# Side-chain replacements in a minibinder against a GreA/GreB C-terminal domain protein

A binding site that mixes exposed hydrophobic side chains with polar groups poses a double problem: a binder must cover the oily surface closely without burying hydrogen-bonding groups unpaired. The site studied here, on a transcription elongation factor GreA/GreB C-terminal domain-containing protein from Flavobacteriaceae, was of this kind, with tryptophan, methionine, leucine and proline set among serine, asparagine and lysine. All structures and binding outcomes came from a structure prediction model, and none was measured experimentally.

Target sequence: MKYKRLQVEKEEYAVLKQLLHLEGPALASSMPKHLYKLQAELREANVLNEADMVDDVVRLNSLVTISTMDNSWTNTFRLVLPTKSNAKEKKISVLLPMGAAVLGYAKGDPIQWEFPGGIKELKVVDVVQHTTQEK

Starting minibinder, 69 residues: GKSKKEIREEVQEFLDFFEEFGYKEPPKTVFKILKYGFMIEEEDLEDYYEAIKEIMKEKEKERKLKKNQ

Computed backbone of the complex, before any changes:
């Protein structure tokens, strides 16, 4: 992990804090396990103003490319809020496992996905930031 | 609400992603993940769960047929 902690812009952090109930009971039966890691990472995140944000970190509205370590599989999607999710347009909610695994990670970082058969290691191949006009 | 066709398409594409990642969960766990991930509205809950069950059954049948050599 390039930056040691998640790097998150201040306004994006405010939205994520509400969506992930960082101040509420995290163990409510309605919260899936794949969000526990993201909750913990966000509690330790480096929260930055827009002017200080680095450009190689996955953010809301980033276009993200991930792959297996051997490049045998690759996928590109745009990370979005749940209400803007659209499978046909490859807009993946930050609350889905793929989205939660990449948020705040840098280009070149390894990411780990946990599933019953073990841990799958993927990597962040590329991050393209969206224009600020939608922010 | 969304149409049943839209719901099936979303679930199909998401489960195709899961299969490519090797992610395997029972239908109830998948439903819980999607409920949060899509912030599914109350009126669509049943349609999503049915689509998940149907598509996962289809994927199991496809795997068994391919293993029939």

Each variant was made from the working design, the best up to that point, and compared with it. Throughout, numbered positions belong to the binder, whereas residues named by letter and number, such as M98, belong to the target.

## 1. Positions 14 and 32

The first variant combined F to Y at position 14, in helix 1, with K to Y at position 32, in helix 2. The phenylalanine had rested on target L96 and P97, while the lysine had touched S30 and P32 and hydrogen-bonded to the S29 backbone. The calculation disfavored the pair. No reliable binding geometry emerged, so contacts could not explain the result.

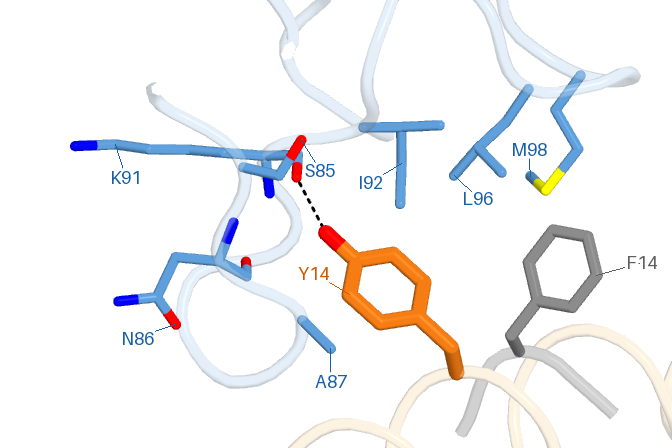
F to Y at position 14 near target S85, A87 and L96, with the old side chain gray, the new one orange and target residues blue. Each close-up shows one of several predicted models, with close polar atoms joined by dashes; the text counts only contacts that most of the models share.

## 2. Positions 20, 21 and 33

The replacements were E to W at position 20, F to V at position 21 and I to N at position 33. The glutamate had hydrogen-bonded to W73, the phenylalanine had lain against W73, M98, W113 and L122, and the isoleucine against H34 and P97. This variant was disfavored and could not be placed with confidence. Reduced hydrophobic coverage by valine and asparagine was one plausible cause.

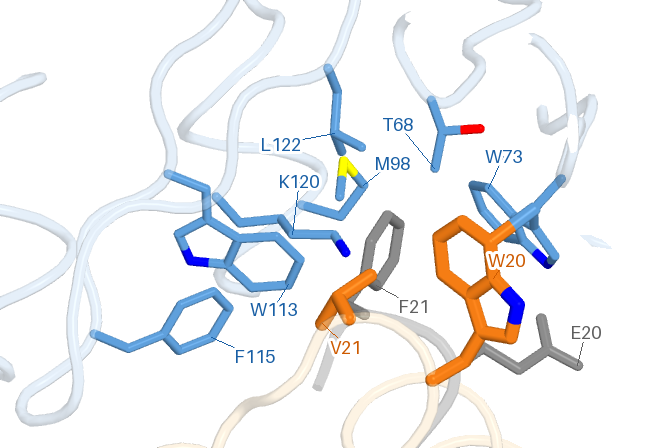
F to V at position 21 and E to W at position 20, with target W73, M98 and W113.

## 3. Positions 32, 33 and 39

K to Y at position 32 and I to Y at position 33 altered residues that both touched target P32. With them came M to K at position 39, a loop residue contacting L19 and P82. The combination was disfavored by the calculation. Its placement was uncertain, though a charge may have suited the methionine's nonpolar surroundings poorly.

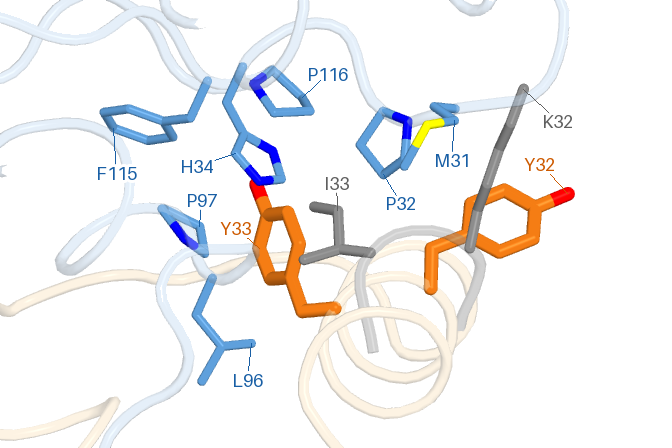
I to Y at position 33 and K to Y at position 32, with target P32, H34 and P97.

## 4. Positions 17 and 32

F to L at position 17, whose ring had contacted N75, K90, I92 and M98, was paired with K to Y at position 32, beside S30 and P32. The calculation showed no clear preference, and the starting design was retained. Leucine kept only M98, while tyrosine touched P32 and hydrogen-bonded to the S30 backbone. A ring at position 17 therefore seemed dispensable.

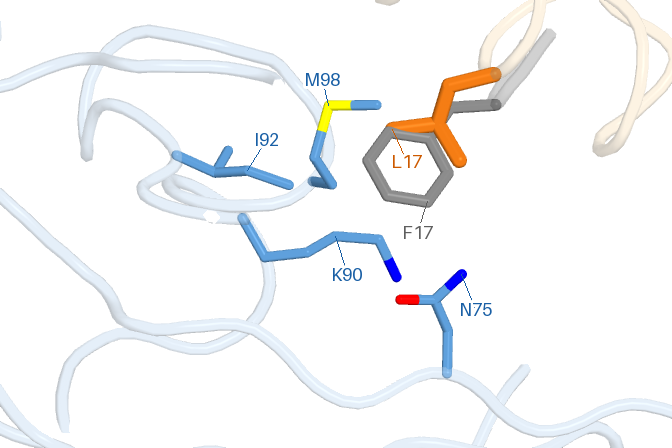
F to L at position 17, with target N75, K90, I92 and M98.

## 5. Positions 18 and 38

This variant carried F to L at position 18 and F to D at position 38. The first ring had covered P97 and M98, the second S85 and L96. The calculation disfavored the change and gave no dependable pose. Stripping water from a carboxylate beside L96 may have been costly, although the two effects were not separated.

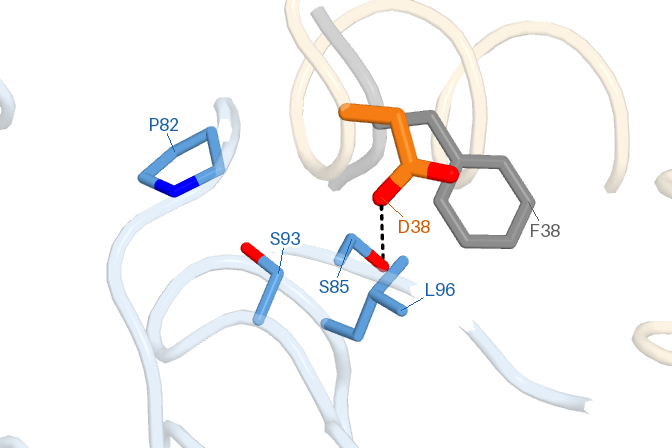
F to D at position 38, with target P82, S85 and L96.

## 6. Positions 36 and 37

In helix 2, Y to T at position 36 accompanied G to W at position 37. The tyrosine had lain along S30, M31, P32 and L35, hydrogen-bonding to S30 and the M31 backbone, and the glycine's backbone had bonded to S93. The variant was strongly disfavored, with no convincing complex. Threonine probably lacked the tyrosine's reach, and tryptophan may have obstructed a close backbone approach.

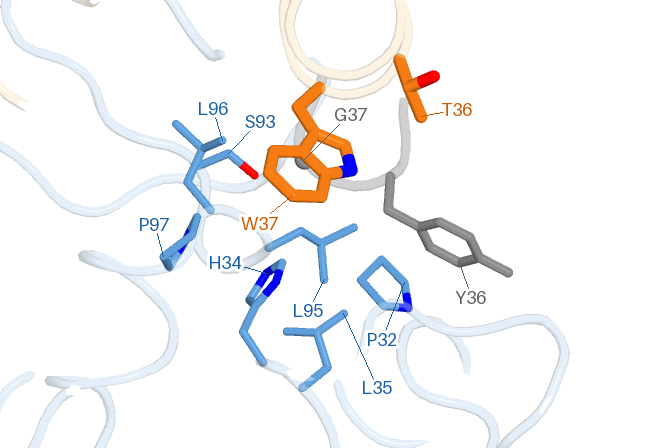
G to W at position 37 and Y to T at position 36, with target P32, L35 and S93.

## 7. Positions 13, 14 and 17

Helix 1 received E to D at position 13, F to Y at position 14 and F to L at position 17. The old residues had touched, respectively, A87 and K88; L96 and P97; and N75, K90, I92 and M98. The calculation favored this variant, and all three replacements entered the working design.

Aspartate stayed against K88, and leucine met A87, I92 and M98. Tyrosine touched A87 and L96 while hydrogen-bonding to S85 and the N86 backbone, and the glutamate at position 20 gained a bond to N75. Pairing the new hydroxyl plausibly helped, but the same tyrosine had appeared in the disfavored first variant, so credit belonged to the combination.

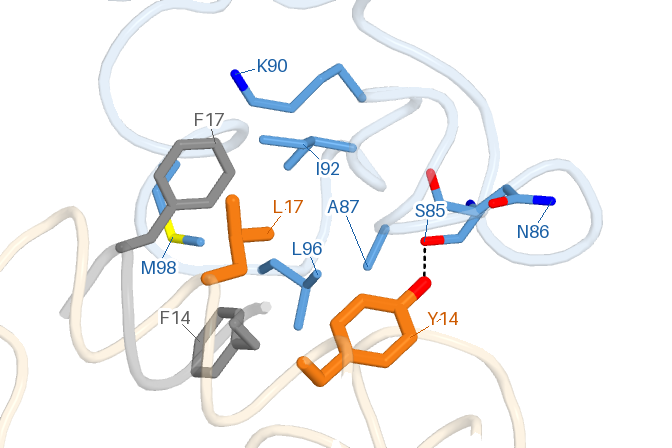
F to Y at position 14 and F to L at position 17, with target S85, N86, I92 and M98.

## 8. Positions 21 and 23

F to M at position 21 was combined with Y to F at position 23. The phenylalanine had contacted W73, N75, M98 and W113, and the tyrosine P97. Although chemically conservative, the pair was heavily disfavored. Methionine kept those partners except N75, the new ring at position 23 met F115, and position 20 lost its polar links to N75 and K90. A rigid ring at position 21 may have supported that neighboring network.

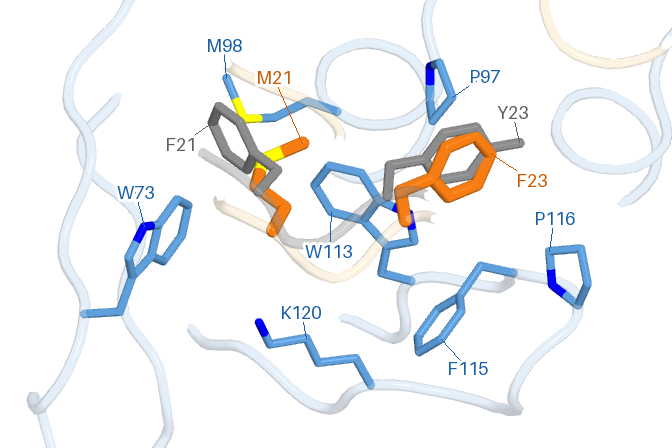
F to M at position 21 and Y to F at position 23, with target W73, W113 and F115.

## 9. Position 39

The sole replacement was M to F at position 39, where methionine now touched only P82. It was favored by the calculation and carried forward. Phenylalanine reached L19 and L95 as well as P82, suggesting that a broad ring covered this nonpolar patch better than a narrow, flexible chain.

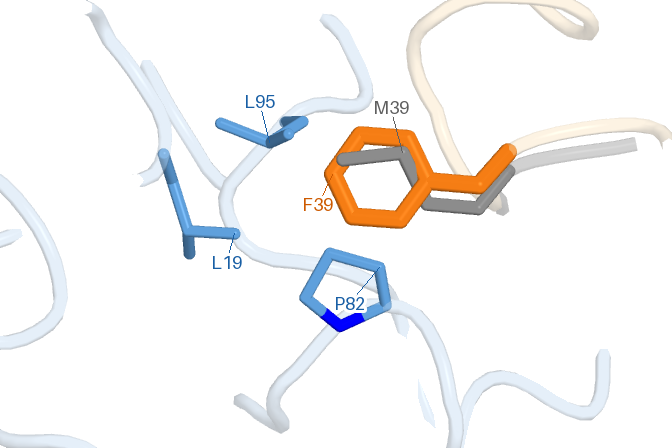
M to F at position 39, with target L19, P82 and L95.

## 10. Position 33

I to R at position 33 exchanged a side chain lying against target P32, H34 and P97. The calculation was essentially indifferent, and isoleucine stayed. Arginine retained P97 and hydrogen-bonded to H34, while the lysine at position 32 lost contact with S30 and M31. The polar gain may have balanced the lost packing.

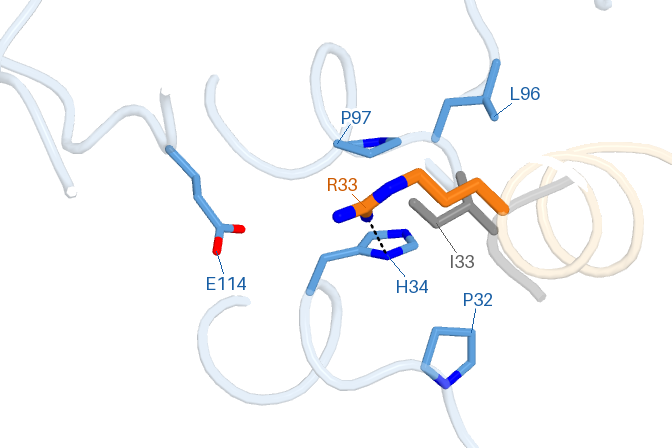
I to R at position 33, with target P32, H34 and P97.

## 11. Positions 32 and 37

K to Y at position 32 came with G to Y at position 37. The lysine had followed the target from S29 to P32, and the glycine had bonded to S93. The calculation strongly disfavored the result. Position 32 made no persistent contact, and the tyrosine at position 37 met P32, L35, L95 and L96 but lacked the S93 bond. Added packing apparently could not substitute for the glycine's close fit.

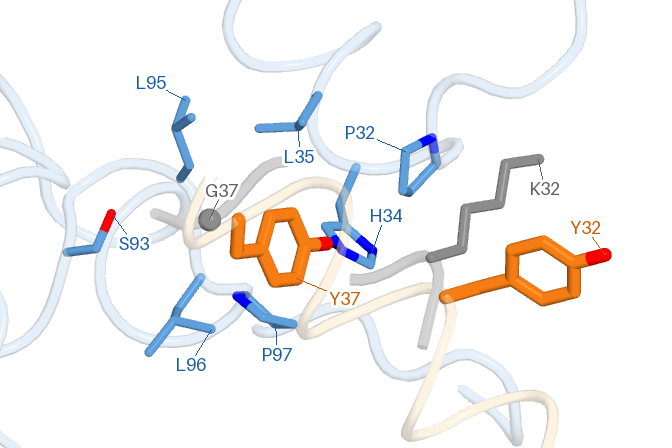
G to Y at position 37 and K to Y at position 32, with target P32, S93 and L96.

## 12. Positions 20 and 21

The next replacements were E to I at position 20 and F to Q at position 21. The glutamate had formed a salt bridge with K90 and hydrogen bonds to N75 and, through its backbone, W73. The phenylalanine had sat among I66, W73, N75, F77, I92, M98 and W113. Disfavored by a wide margin, this variant had no trustworthy pose. It probably mismatched both sites, offering hydrocarbon to polar partners and an amide to a largely hydrophobic pocket.

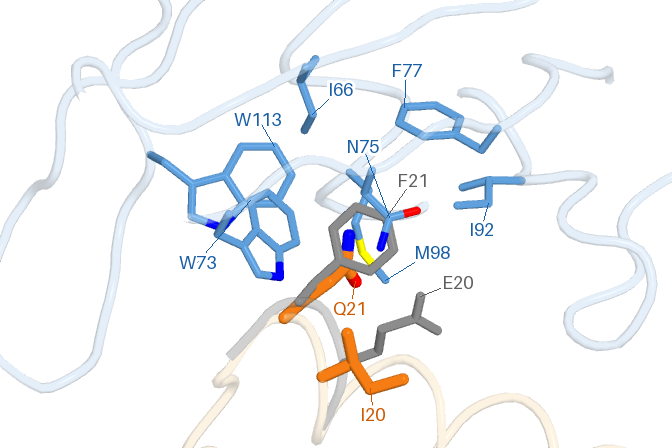
F to Q at position 21 and E to I at position 20, laid onto the earlier design's pose, with target W73, N75 and W113.

## 13. Positions 17, 18 and 32

L to Y at position 17, F to M at position 18 and K to F at position 32 were made together. Leucine had touched A87, K90, I92 and M98, phenylalanine M98, and lysine the stretch from S29 to P32. The calculation strongly disfavored the set and left its placement unresolved. No contacts were available to show which replacement was responsible.

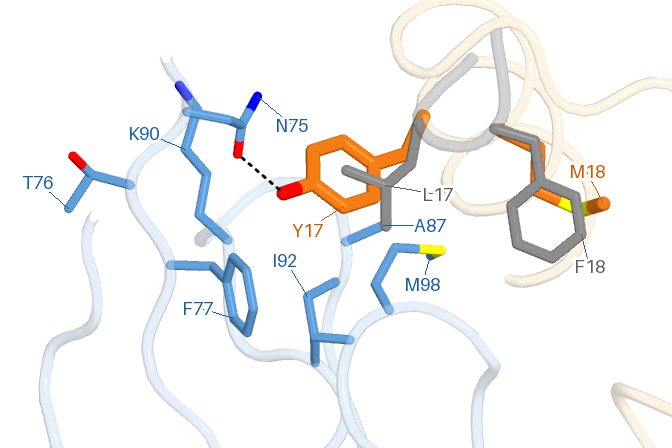
L to Y at position 17 and F to M at position 18, with target K90, I92 and M98.

## 14. Positions 20, 23 and 37

This variant joined E to H at position 20, Y to W at position 23 and G to Y at position 37. The glutamate had engaged W73, N75 and K90, the tyrosine P97, and the glycine S93. It was heavily disfavored and yielded no reliable arrangement. Bulk at position 37 was again a suspect, as was removal of the negative charge beside K90.

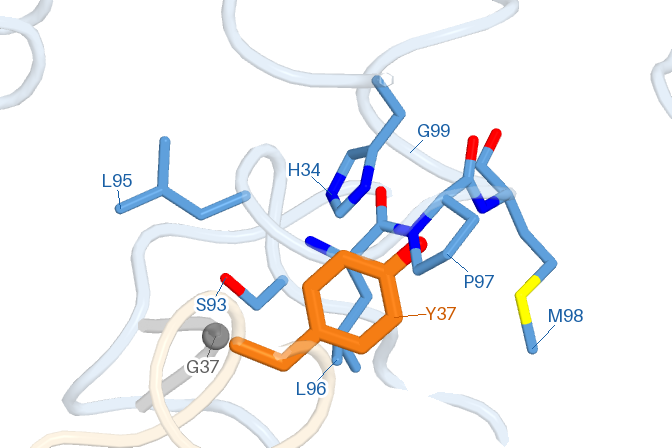
G to Y at position 37, laid onto the earlier design's pose, with target S93, L95 and L96.

## 15. Position 17

L to P at position 17 changed only the residue facing A87, K90, I92 and M98. The calculation disfavored it sharply. Proline kept M98 and made a backbone hydrogen bond to W73, but position 20 lost its links to W73, N75 and K90. Lacking an amide hydrogen, proline probably distorted helix 1, at a cost that new contacts elsewhere did not repay.

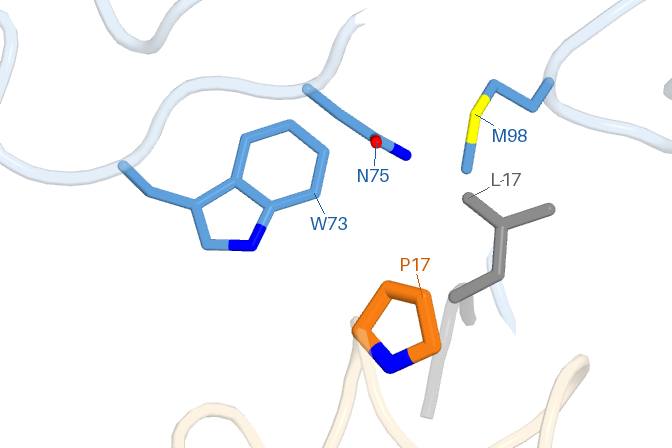
L to P at position 17, with the old binder laid onto the new pose beside target W73, N75 and M98.

## 16. Positions 32 and 38

K to Y at position 32 was paired with F to I at position 38. The lysine had contacted S29 through P32, whereas the phenylalanine had only grazed P82 and S85. This pair was favored and joined the working design. Isoleucine settled against S85 and L96, tyrosine touched only S30, and position 39 lost L19 and P82. The branched isoleucine may have fitted better than the ring, although its contribution was not isolated.

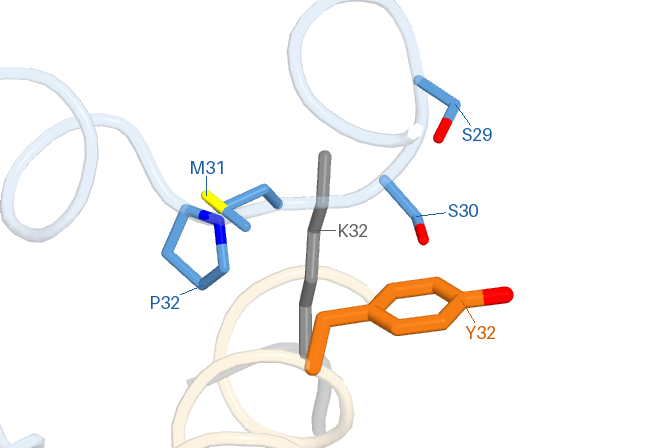
K to Y at position 32, with target S29, S30, M31 and P32.

## 17. Positions 32 and 37

Y to T at position 32, beside S30, accompanied G to L at position 37, whose backbone had bonded to S93. The variant was strongly disfavored by the calculation. Threonine found no lasting partner, and leucine touched L95 and L96 without the S93 bond. Position 36 also lost its hydrogen bond to S30, and position 38 its packing, as though the added side chain had wedged this segment away.

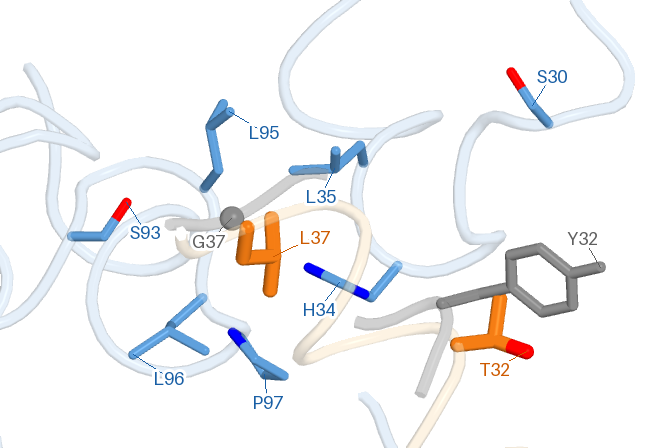
G to L at position 37 and Y to T at position 32, with target S30, S93 and L96.

## 18. Positions 32, 33 and 38

The replacements were Y to F at position 32, I to F at position 33 and I to Q at position 38. The old residues had touched, respectively, S30; P32, H34 and P97; and S85 and L96. The calculation disfavored the combination. The first new ring met P32 and the second H34 and P97, but glutamine merely brushed P82. Lost nonpolar packing at position 38 may have outweighed new contacts between position 23 and target M98 and W113.

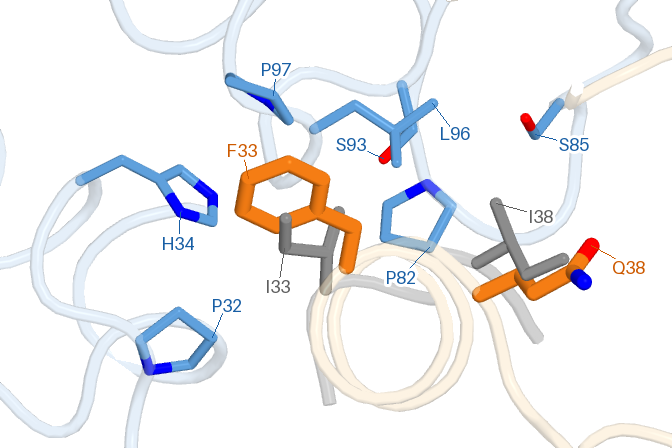
I to F at position 33 and I to Q at position 38, with target H34, P82, L96 and P97.

## The final design and the preferences of the site

Variant 16 was the best overall, strongly favored over the start and with a confidently predicted interface. It carried E to D at position 13, F to Y at position 14, F to L at position 17, K to Y at position 32, F to I at position 38 and M to F at position 39.

Final sequence: GKSKKEIREEVQDYLDLFEEFGYKEPPKTVFYILKYGIFIEEEDLEDYYEAIKEIMKEKEKERKLKKNQ

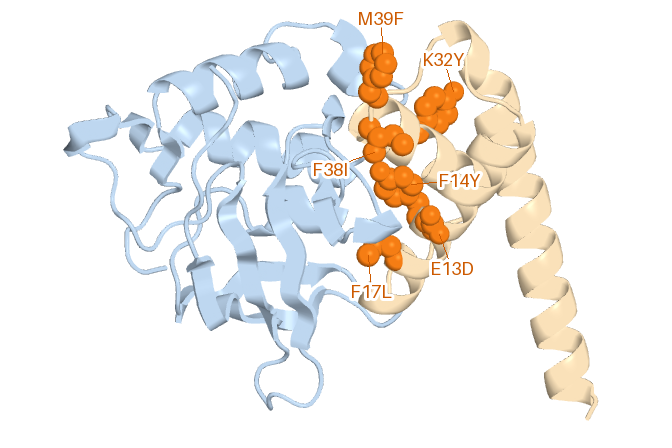
The whole final complex, with the target pale blue, the binder pale orange and side chains differing from the start as orange spheres.

On helix 1, the predictions favored a hydrophobic center with polar edges. Phenylalanine at position 21 filled the pocket around W73, M98 and W113, supported by leucine at position 17 and phenylalanine at position 18. At the edges, tyrosine at position 14 bonded to S85, and glutamate at position 20 paired with N75 and K90.

On helix 2 and the following loop, they favored tyrosine at position 36 along the S30 loop, glycine at position 37 against S93, and nonpolar residues at positions 38 and 39. Phenylalanine at position 39 was the only individually demonstrated gain, although its contact had shifted to T83 in the final model. Position 33 accepted isoleucine or arginine against P97, and position 32 showed no separable preference.

The predictions argued against proline at position 17, loss of the ring at position 21, bulky residues at position 37 and polar ones at position 38. Only the proline was tested alone, so the other cautions rested on patterns across combined replacements. Overall, the calculation favored designs that covered the target's hydrophobic patches while preserving the glutamate's polar links and the glycine's close approach.